Student: The target is a bacterial YopX protein domain-containing protein.

Target sequence: MKEVVVMKYRVTGIYADCLGGSRFEGEIETDEEGNFQGTVTDRYGSGAIKGILMDDHLHFKKGYKEVPLVGRLCLDATSFDEGGYLYEYSPTPTDSPAAKDGWQWLGKWTLVSTGEIMDTACSLTRI

Starting minibinder: SAEERLEEAILEIKAASEAGKDLDDFIEIGKRYLPDLDYDEFREEVEEDEEVQGALERIRNAGSPEARKAARKQFAFNVLFLLEEKFLRAQQ

This is the structural model for those sequences.
Amino acid sequence: MKEVVVMKYRVTGIYADCLGGSRFEGEIETDEEGNFQGTVTDRYGSGAIKGILMDDHLHFKKGYKEVPLVGRLCLDATSFDEGGYLYEYSPTPTDSPAAKDGWQWLGKWTLVSTGEIMDTACSLTRI
Amino acid sequence: SAEERLEEAILEIKAASEAGKDLDDFIEIGKRYLPDLDYDEFREEVEEDEEVQGALERIRNAGSPEARKAARKQFAFNVLFLLEEKFLRAQQ
């Protein structure tokens, strides 16, 4: 039997885009090295995420499983195969407004196809 | 195809929003491309939608022409998401 440590987290977050912003939520499972995969849901649908969770950084790639036509035509929403989105976070500074709002992680997302960068924040709750 | 007509409606409504048009104009565009949808029901769905109401609040509270333009774009996109949802339900 292989010894595999699996930690499960509920993820909640927000991201900005050119039209305001959206909330997302989902679940991830990590191995003992912090590698993870999971699913998040937002107004554009369900997206797969894959990345790494460490003490001092959280990075993941997101791609939507099914992209609504409005998302493709108006917002350039993409799948993993089309490059997707890179989310890169650092721990939220302890005395910051974001920490007072309960966000553990503060960072940016990048639309890989265009290089567009916007703000995002999220938190993980162990389950 | 019906999906091609939805695409054309989305692009024309997006352009109408950029030209300062409102929901009545969006519905007239929808009727041209997608005449079989229930637009009385659609209007009710739009008026009850929380994201649409949030965008309308931002329009009312906009402190600059740029903020108002962004809020009007958000309004139009939320209407378009509801139109696509209605189209997809009708296809089932």

Tutor: Every structure and every change in binding here is a computed prediction, not a measurement.

Student: What does K73M+N78Y do to the binder in the first trial?

Tutor: Predicted binding stays about the same. Both substitutions sit in helix 5 and make its surface more hydrophobic, but neither version has a reliable placement on the target, so there are no contacts to compare. The starting design remains the parent, the best design so far and the basis for the next trial.

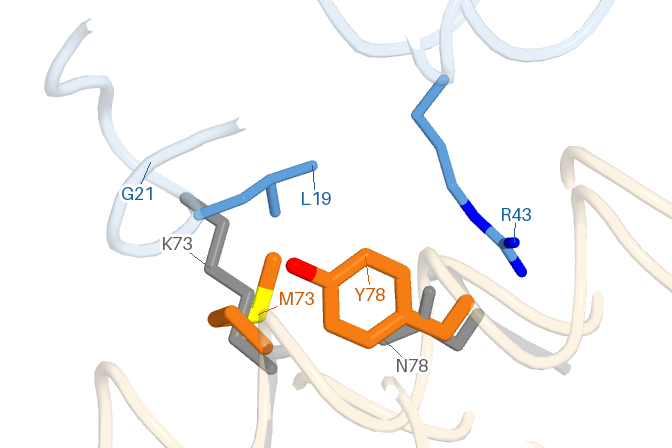
Binder K73M+N78Y near target L19, G21 and R43, with old side chains gray, new ones orange and target residues blue. Here and below, any dashes link polar atoms that lie close in one sampled model; the text counts only contacts that most of the models share.

Student: What about A70D+F77Y, also in helix 5?

Tutor: It comes out ahead in the prediction and becomes the parent. The binder now has a defined pose, with its Y77 against target L19, C74 and L75, while its D70 makes no consistent contact. Tyrosine keeps a ring suited to those nonpolar neighbors and adds a hydroxyl, though this trial cannot separate the two substitutions.

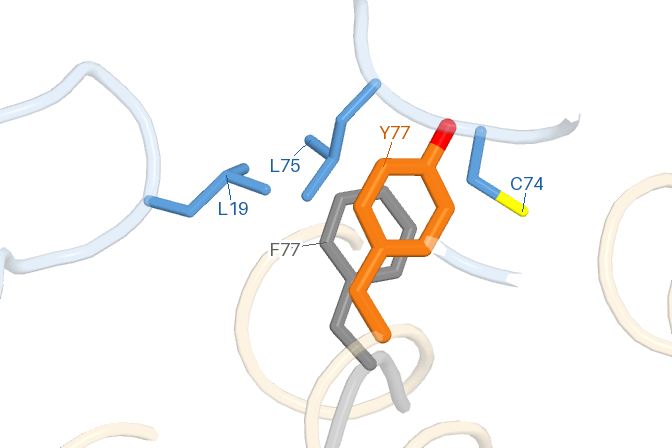
Binder F77Y with target L19, C74 and L75.

Student: How does L11D+G63N fare?

Tutor: It is predicted to weaken binding. Binder L11, in helix 1, rests against target L73, whereas binder G63 lies in a loop with no lasting contact. The variant's pose is uncertain, possibly because aspartate brings a charge to a hydrophobic contact.

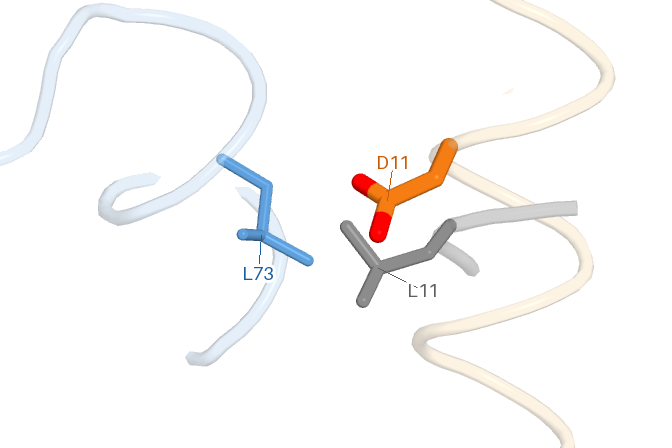
Binder L11D beside target L73.

Student: And L6N+L80Q?

Tutor: That falls far behind in the prediction. The parent's L6 in helix 1 meets target L69, and its L80 in helix 5 meets target V70. With polar amides replacing both leucines, no clear pose remains, suggesting that this patch prefers nonpolar partners.

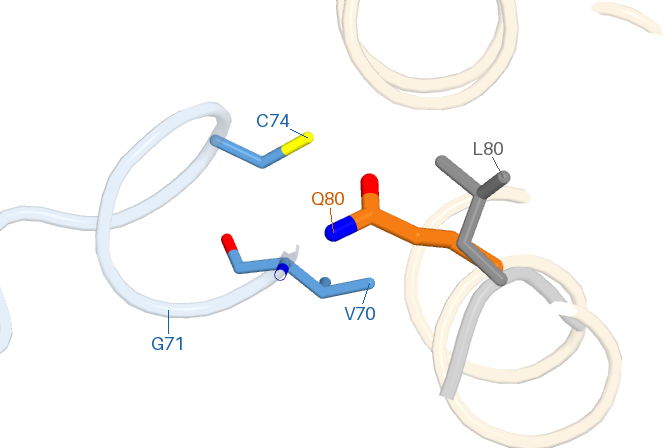
Binder L80Q, overlaid on the parent's pose, with target V70, G71 and C74.

Student: What happens with I10R+N78D?

Tutor: Predicted binding weakens sharply, and the pose becomes unreliable. Binder I10 nestles among target L69, V70 and L73, probably a poor setting for a long, charged arginine. Binder N78 hydrogen-bonds to target R43. Aspartate could in principle pair with that arginine, but any such benefit fails to rescue the combination.

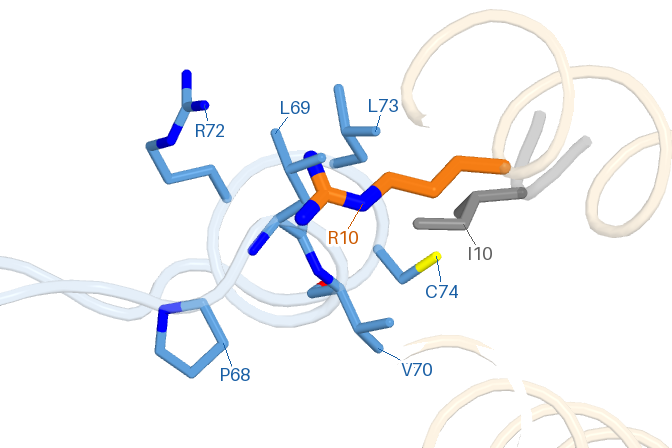
Binder I10R, overlaid on the parent's pose, with target P68, L69, V70, R72, L73 and C74.

Student: How about K73R+Y77Q?

Tutor: The prediction puts it behind the parent, without a dependable pose. Binder K73 touches target L19, and binder Y77 covers target L19, C74 and L75. Arginine preserves the charge, while glutamine gives up the broad aromatic face, so I suspect the lost ring matters more.

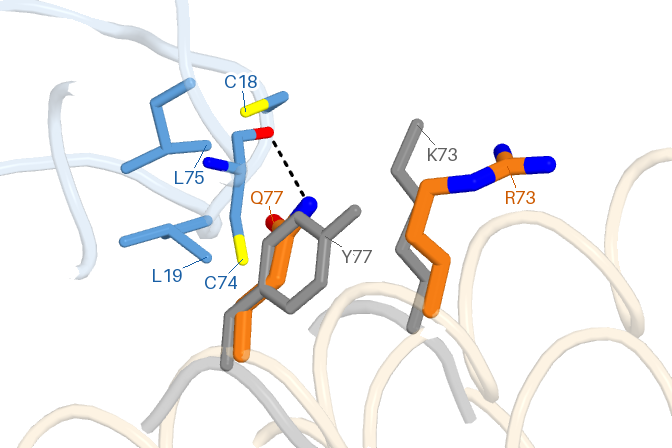
Binder K73R+Y77Q with target C18, L19, C74 and L75.

Student: What does I10T+E51V do?

Tutor: It weakens predicted binding and leaves the placement unclear. Threonine is branched like isoleucine but offers target L69, V70 and L73 less nonpolar surface. In helix 4, valine cannot keep the salt bridge between binder E51 and target R43. Either loss could contribute.

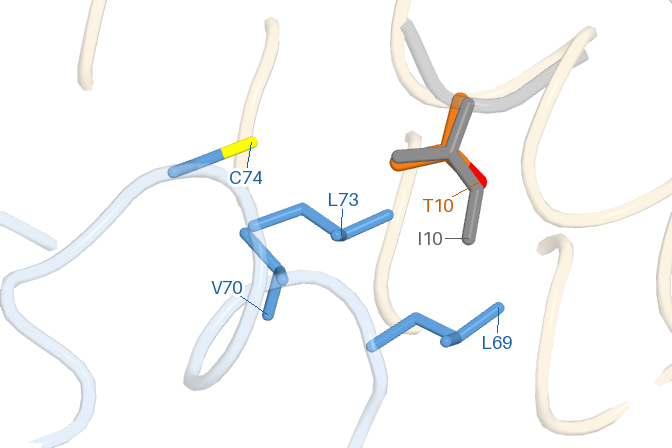
Binder I10T with target L69, V70, L73 and C74.

Student: And K14I+F81V?

Tutor: This pair comes out behind in the prediction. In the parent, K14 in helix 1 lies against target C74, and F81 in helix 5 reaches target Y44, V70 and L75. Both replacements are hydrophobic, yet no firm pose emerges. Valine may be too short, and both new side chains branch close to the backbone, which can suit helices less well.

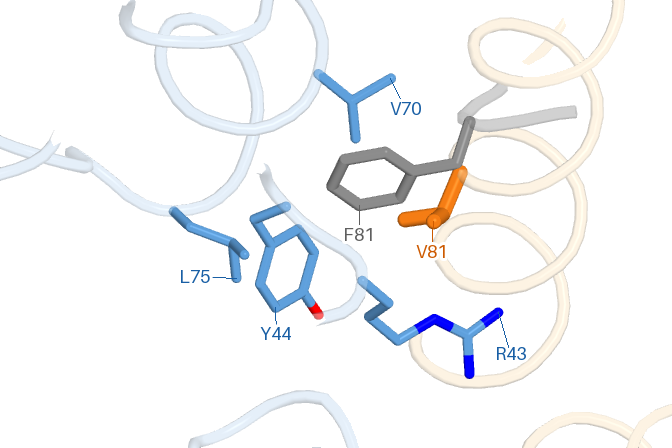
Binder F81V with target R43, Y44, V70 and L75.

Student: What comes of L6V+I10Q?

Tutor: Binding is predicted to weaken greatly. Together, these helix 1 positions cover target L69, V70 and L73. Shortening one side chain and making the other polar plausibly breaks up that hydrophobic cover, and the variant has no settled position.

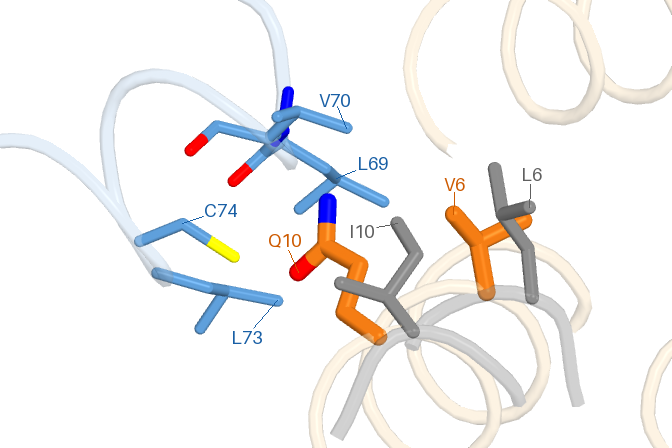
Binder L6V+I10Q, overlaid on the parent's pose, with target L69, V70, L73 and C74.

Student: How does E51V+E84K compare with the parent?

Tutor: It lands far behind in the prediction, with no trustworthy pose. Binder E84, in helix 5, sits against target P68, L69 and V70 and hydrogen-bonds to the backbone of the latter two. A carboxylate can accept bonds from backbone NH groups, which lysine's side chain cannot. That probably adds to the loss of binder E51's salt bridge with target R43.

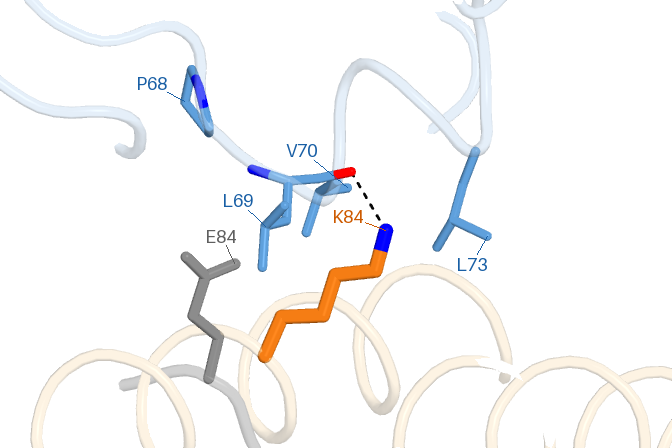
Binder E84K with target P68, L69, V70 and L73.

Student: What about L6T+Y77T?

Tutor: Predicted binding weakens. Small, polar threonines replace the leucine against target L69 and the ring against target L19, C74 and L75. The pose is no longer well defined, perhaps because too little surface remains to cover those residues.

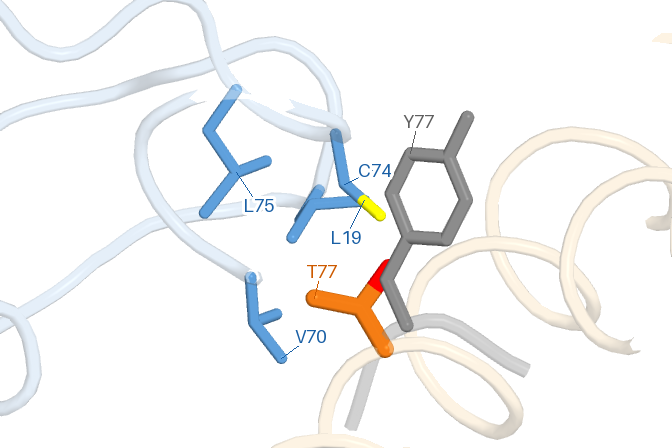
Binder Y77T with target L19, V70, C74 and L75.

Student: And L11E+N78S+F81Y?

Tutor: It trails the parent in the prediction, and its placement is doubtful. Glutamate puts charge where leucine meets target L73, serine may be too short for the hydrogen bond to target R43, and tyrosine adds a hydroxyl where phenylalanine meets target Y44, V70 and L75. Any of these could be responsible.

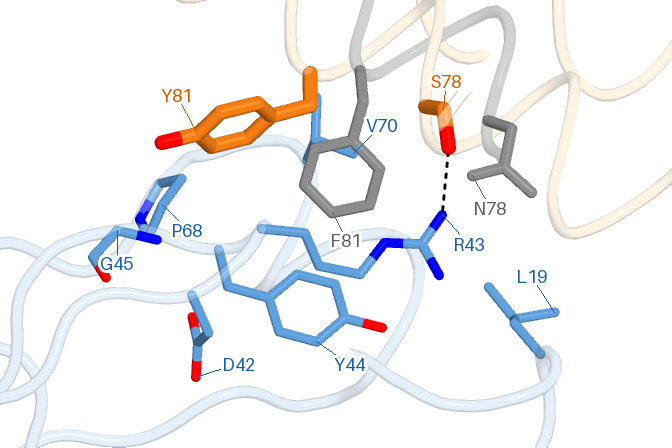
Binder N78S+F81Y with target residues including R43, Y44, P68 and V70.

Student: What does L6V+L80Q+E84L give?

Tutor: Weaker predicted binding, with an unresolved pose. All three positions face the target stretch from P68 to V70. Valine shortens one nonpolar contact and glutamine makes another polar. Leucine at binder position 84 could still touch that stretch, but cannot reproduce glutamate's hydrogen bonds to its backbone.

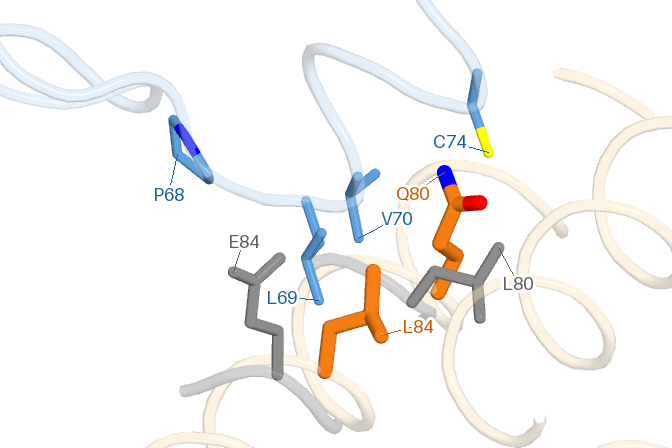
Binder L80Q+E84L, overlaid on the parent's pose, with target P68, L69, V70 and C74.

Student: How about K14W+F81L?

Tutor: It comes out far ahead in the prediction and is the new parent. The pose shifts: binder W14 leans on target L73, where lysine meets target C74, and binder L81 touches target P68 in place of Y44, V70 and L75. Binder Y77 gains contact with target R43 and Y44, including a hydrogen bond to the R43 backbone. Meanwhile, binder L11 leaves target L73, binder E51 loses its salt bridge to target R43, and binder Q74 draws back from target L19. The large tryptophan and helix-friendly leucine may allow a better overall fit, but neither can take the credit alone.

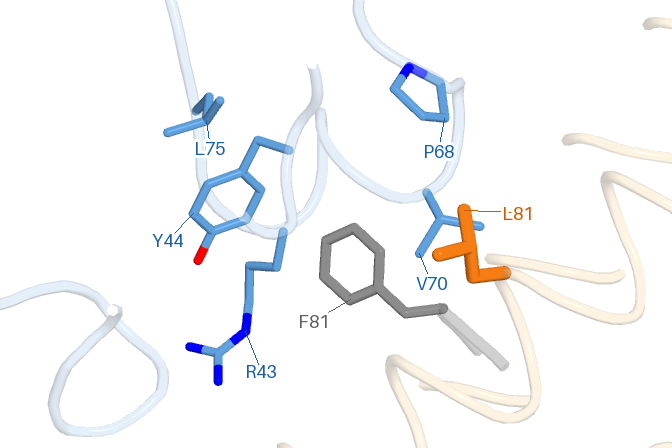
Binder F81L with target R43, Y44, P68, V70 and L75.

Student: What happens with L6M+L80F+L81E?

Tutor: Predicted binding drops steeply, and no clear pose survives. The three leucines meet target L69, V70 and P68, respectively. Methionine and phenylalanine stay nonpolar but change shape, while glutamate brings charge to the proline contact. The charge is a plausible culprit, though crowding could matter too.

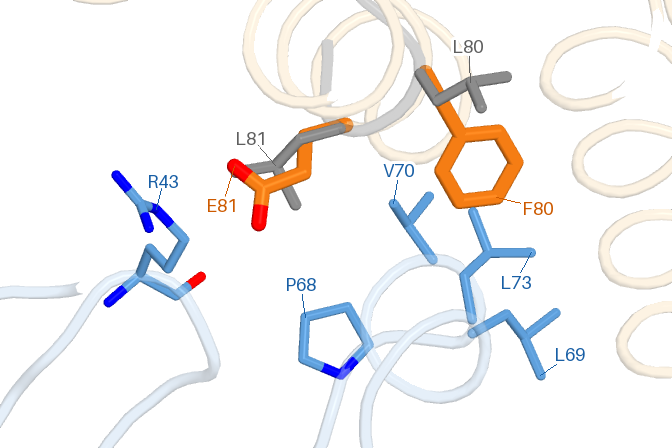
Binder L80F+L81E, overlaid on the parent's pose, with target R43, P68, L69, V70 and L73.

Student: And E3P+E84F?

Tutor: The prediction leaves it far behind, with its placement uncertain. Binder E3 only grazes target L69, though proline might disturb the start of helix 1. Phenylalanine cannot make binder E84's hydrogen bonds to the backbone of target L69 and V70. Like the lysine and leucine variants, this points to a need for an acceptor there.

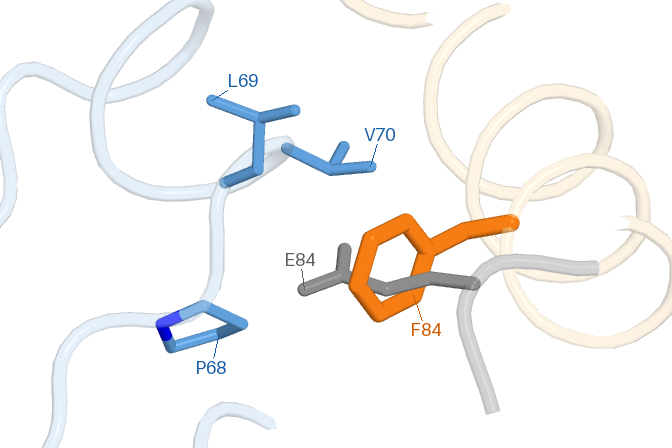
Binder E84F with target P68, L69 and V70.

Student: What does Y77F+K86L do?

Tutor: It is predicted to weaken binding, although the pose stays well defined. Binder F77 still meets target L19, R43, Y44, V70 and G71, and adds C74, but loses the hydrogen bond to the R43 backbone. Binder position 86, in helix 5, has no persistent contact either way. The missing hydroxyl is therefore the likelier cause, though it is not tested alone.

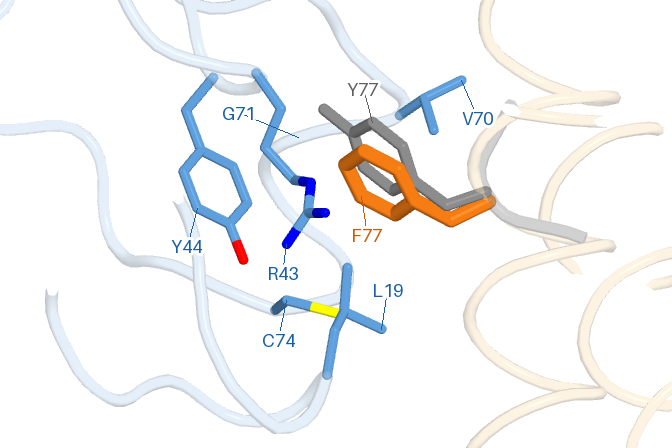
Binder Y77F with target L19, R43, Y44, V70, G71 and C74.

Student: How does Q74L+Y77R fare?

Tutor: Far behind the parent in the prediction. Binder Q74, in helix 5, only brushes target L19 and R43, whereas binder Y77 is extensively engaged. Arginine removes the ring and would put positive charge near target R43, which may explain why the variant finds no reliable pose.

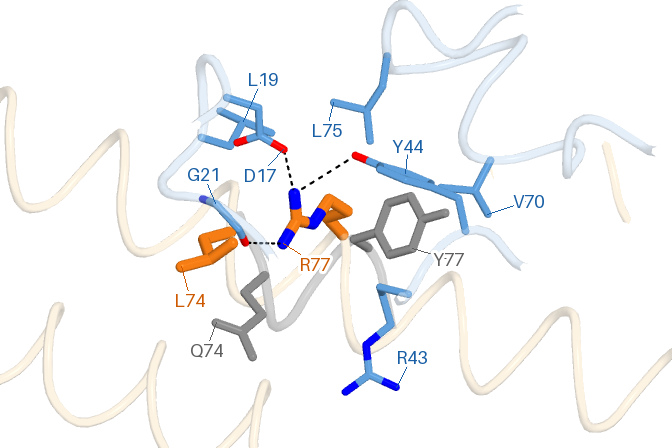
Binder Q74L+Y77R with target residues including L19, R43, Y44 and V70.

Student: What about E45A+R58K+N78Q?

Tutor: It is predicted to strengthen binding, and all three substitutions are kept. Binder positions 45, in helix 3, and 78, in helix 5, make no sustained target contact before or after. In helix 4, R58K gives up a hydrogen bond to the backbone of target L19, while binder Q74 gains one to that same residue's backbone. The exchange may help, but the contacts do not clearly explain the gain.

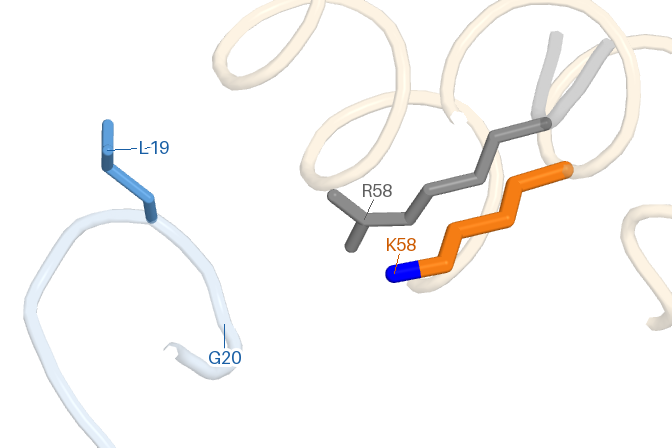
Binder R58K with target L19 and G20.

Student: Which design is best overall?

Tutor: The one carrying A70D+F77Y, K14W+F81L and E45A+R58K+N78Q. It comes out far ahead of the start in the prediction, with a confidently modelled interface.

Final sequence: SAEERLEEAILEIWAASEAGKDLDDFIEIGKRYLPDLDYDEFREAVEEDEEVQGALEKIRNAGSPEARKDARKQFAYQVLLLLEEKFLRAQQ

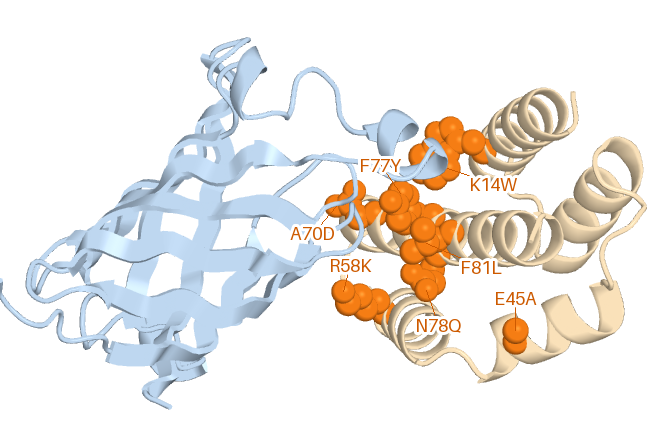
The whole final complex, with the target pale blue, the binder pale orange and side chains that differ from the start as orange spheres.

Student: So what does this target want from a binder?

Tutor: The predictions favor a hydrophobic face built from helices 1 and 5. Binder L6, I10, L80 and L81 provide aliphatic cover for target P68, L69, V70 and L73, while the large ring of binder W14 spans target L19 and L73 in the final design.

They also favor polar groups that reach the target's backbone. Binder Y77 combines broad aromatic contact with a hydrogen bond to target R43, binder E84 bonds to target L69 and V70, and binder Q74 bonds to target L19. Around these, binder D70 touches target L19 and G20, and binder E51 forms a salt bridge with target R23, though the value of those contacts is untested.

Because the substitutions come in groups, each position's preference is an inference. Still, the predictions argue against charged, polar or shortened side chains at the aliphatic positions, against losing either the ring or the hydroxyl of binder Y77, and against replacing binder E84 with a side chain that cannot accept hydrogen bonds.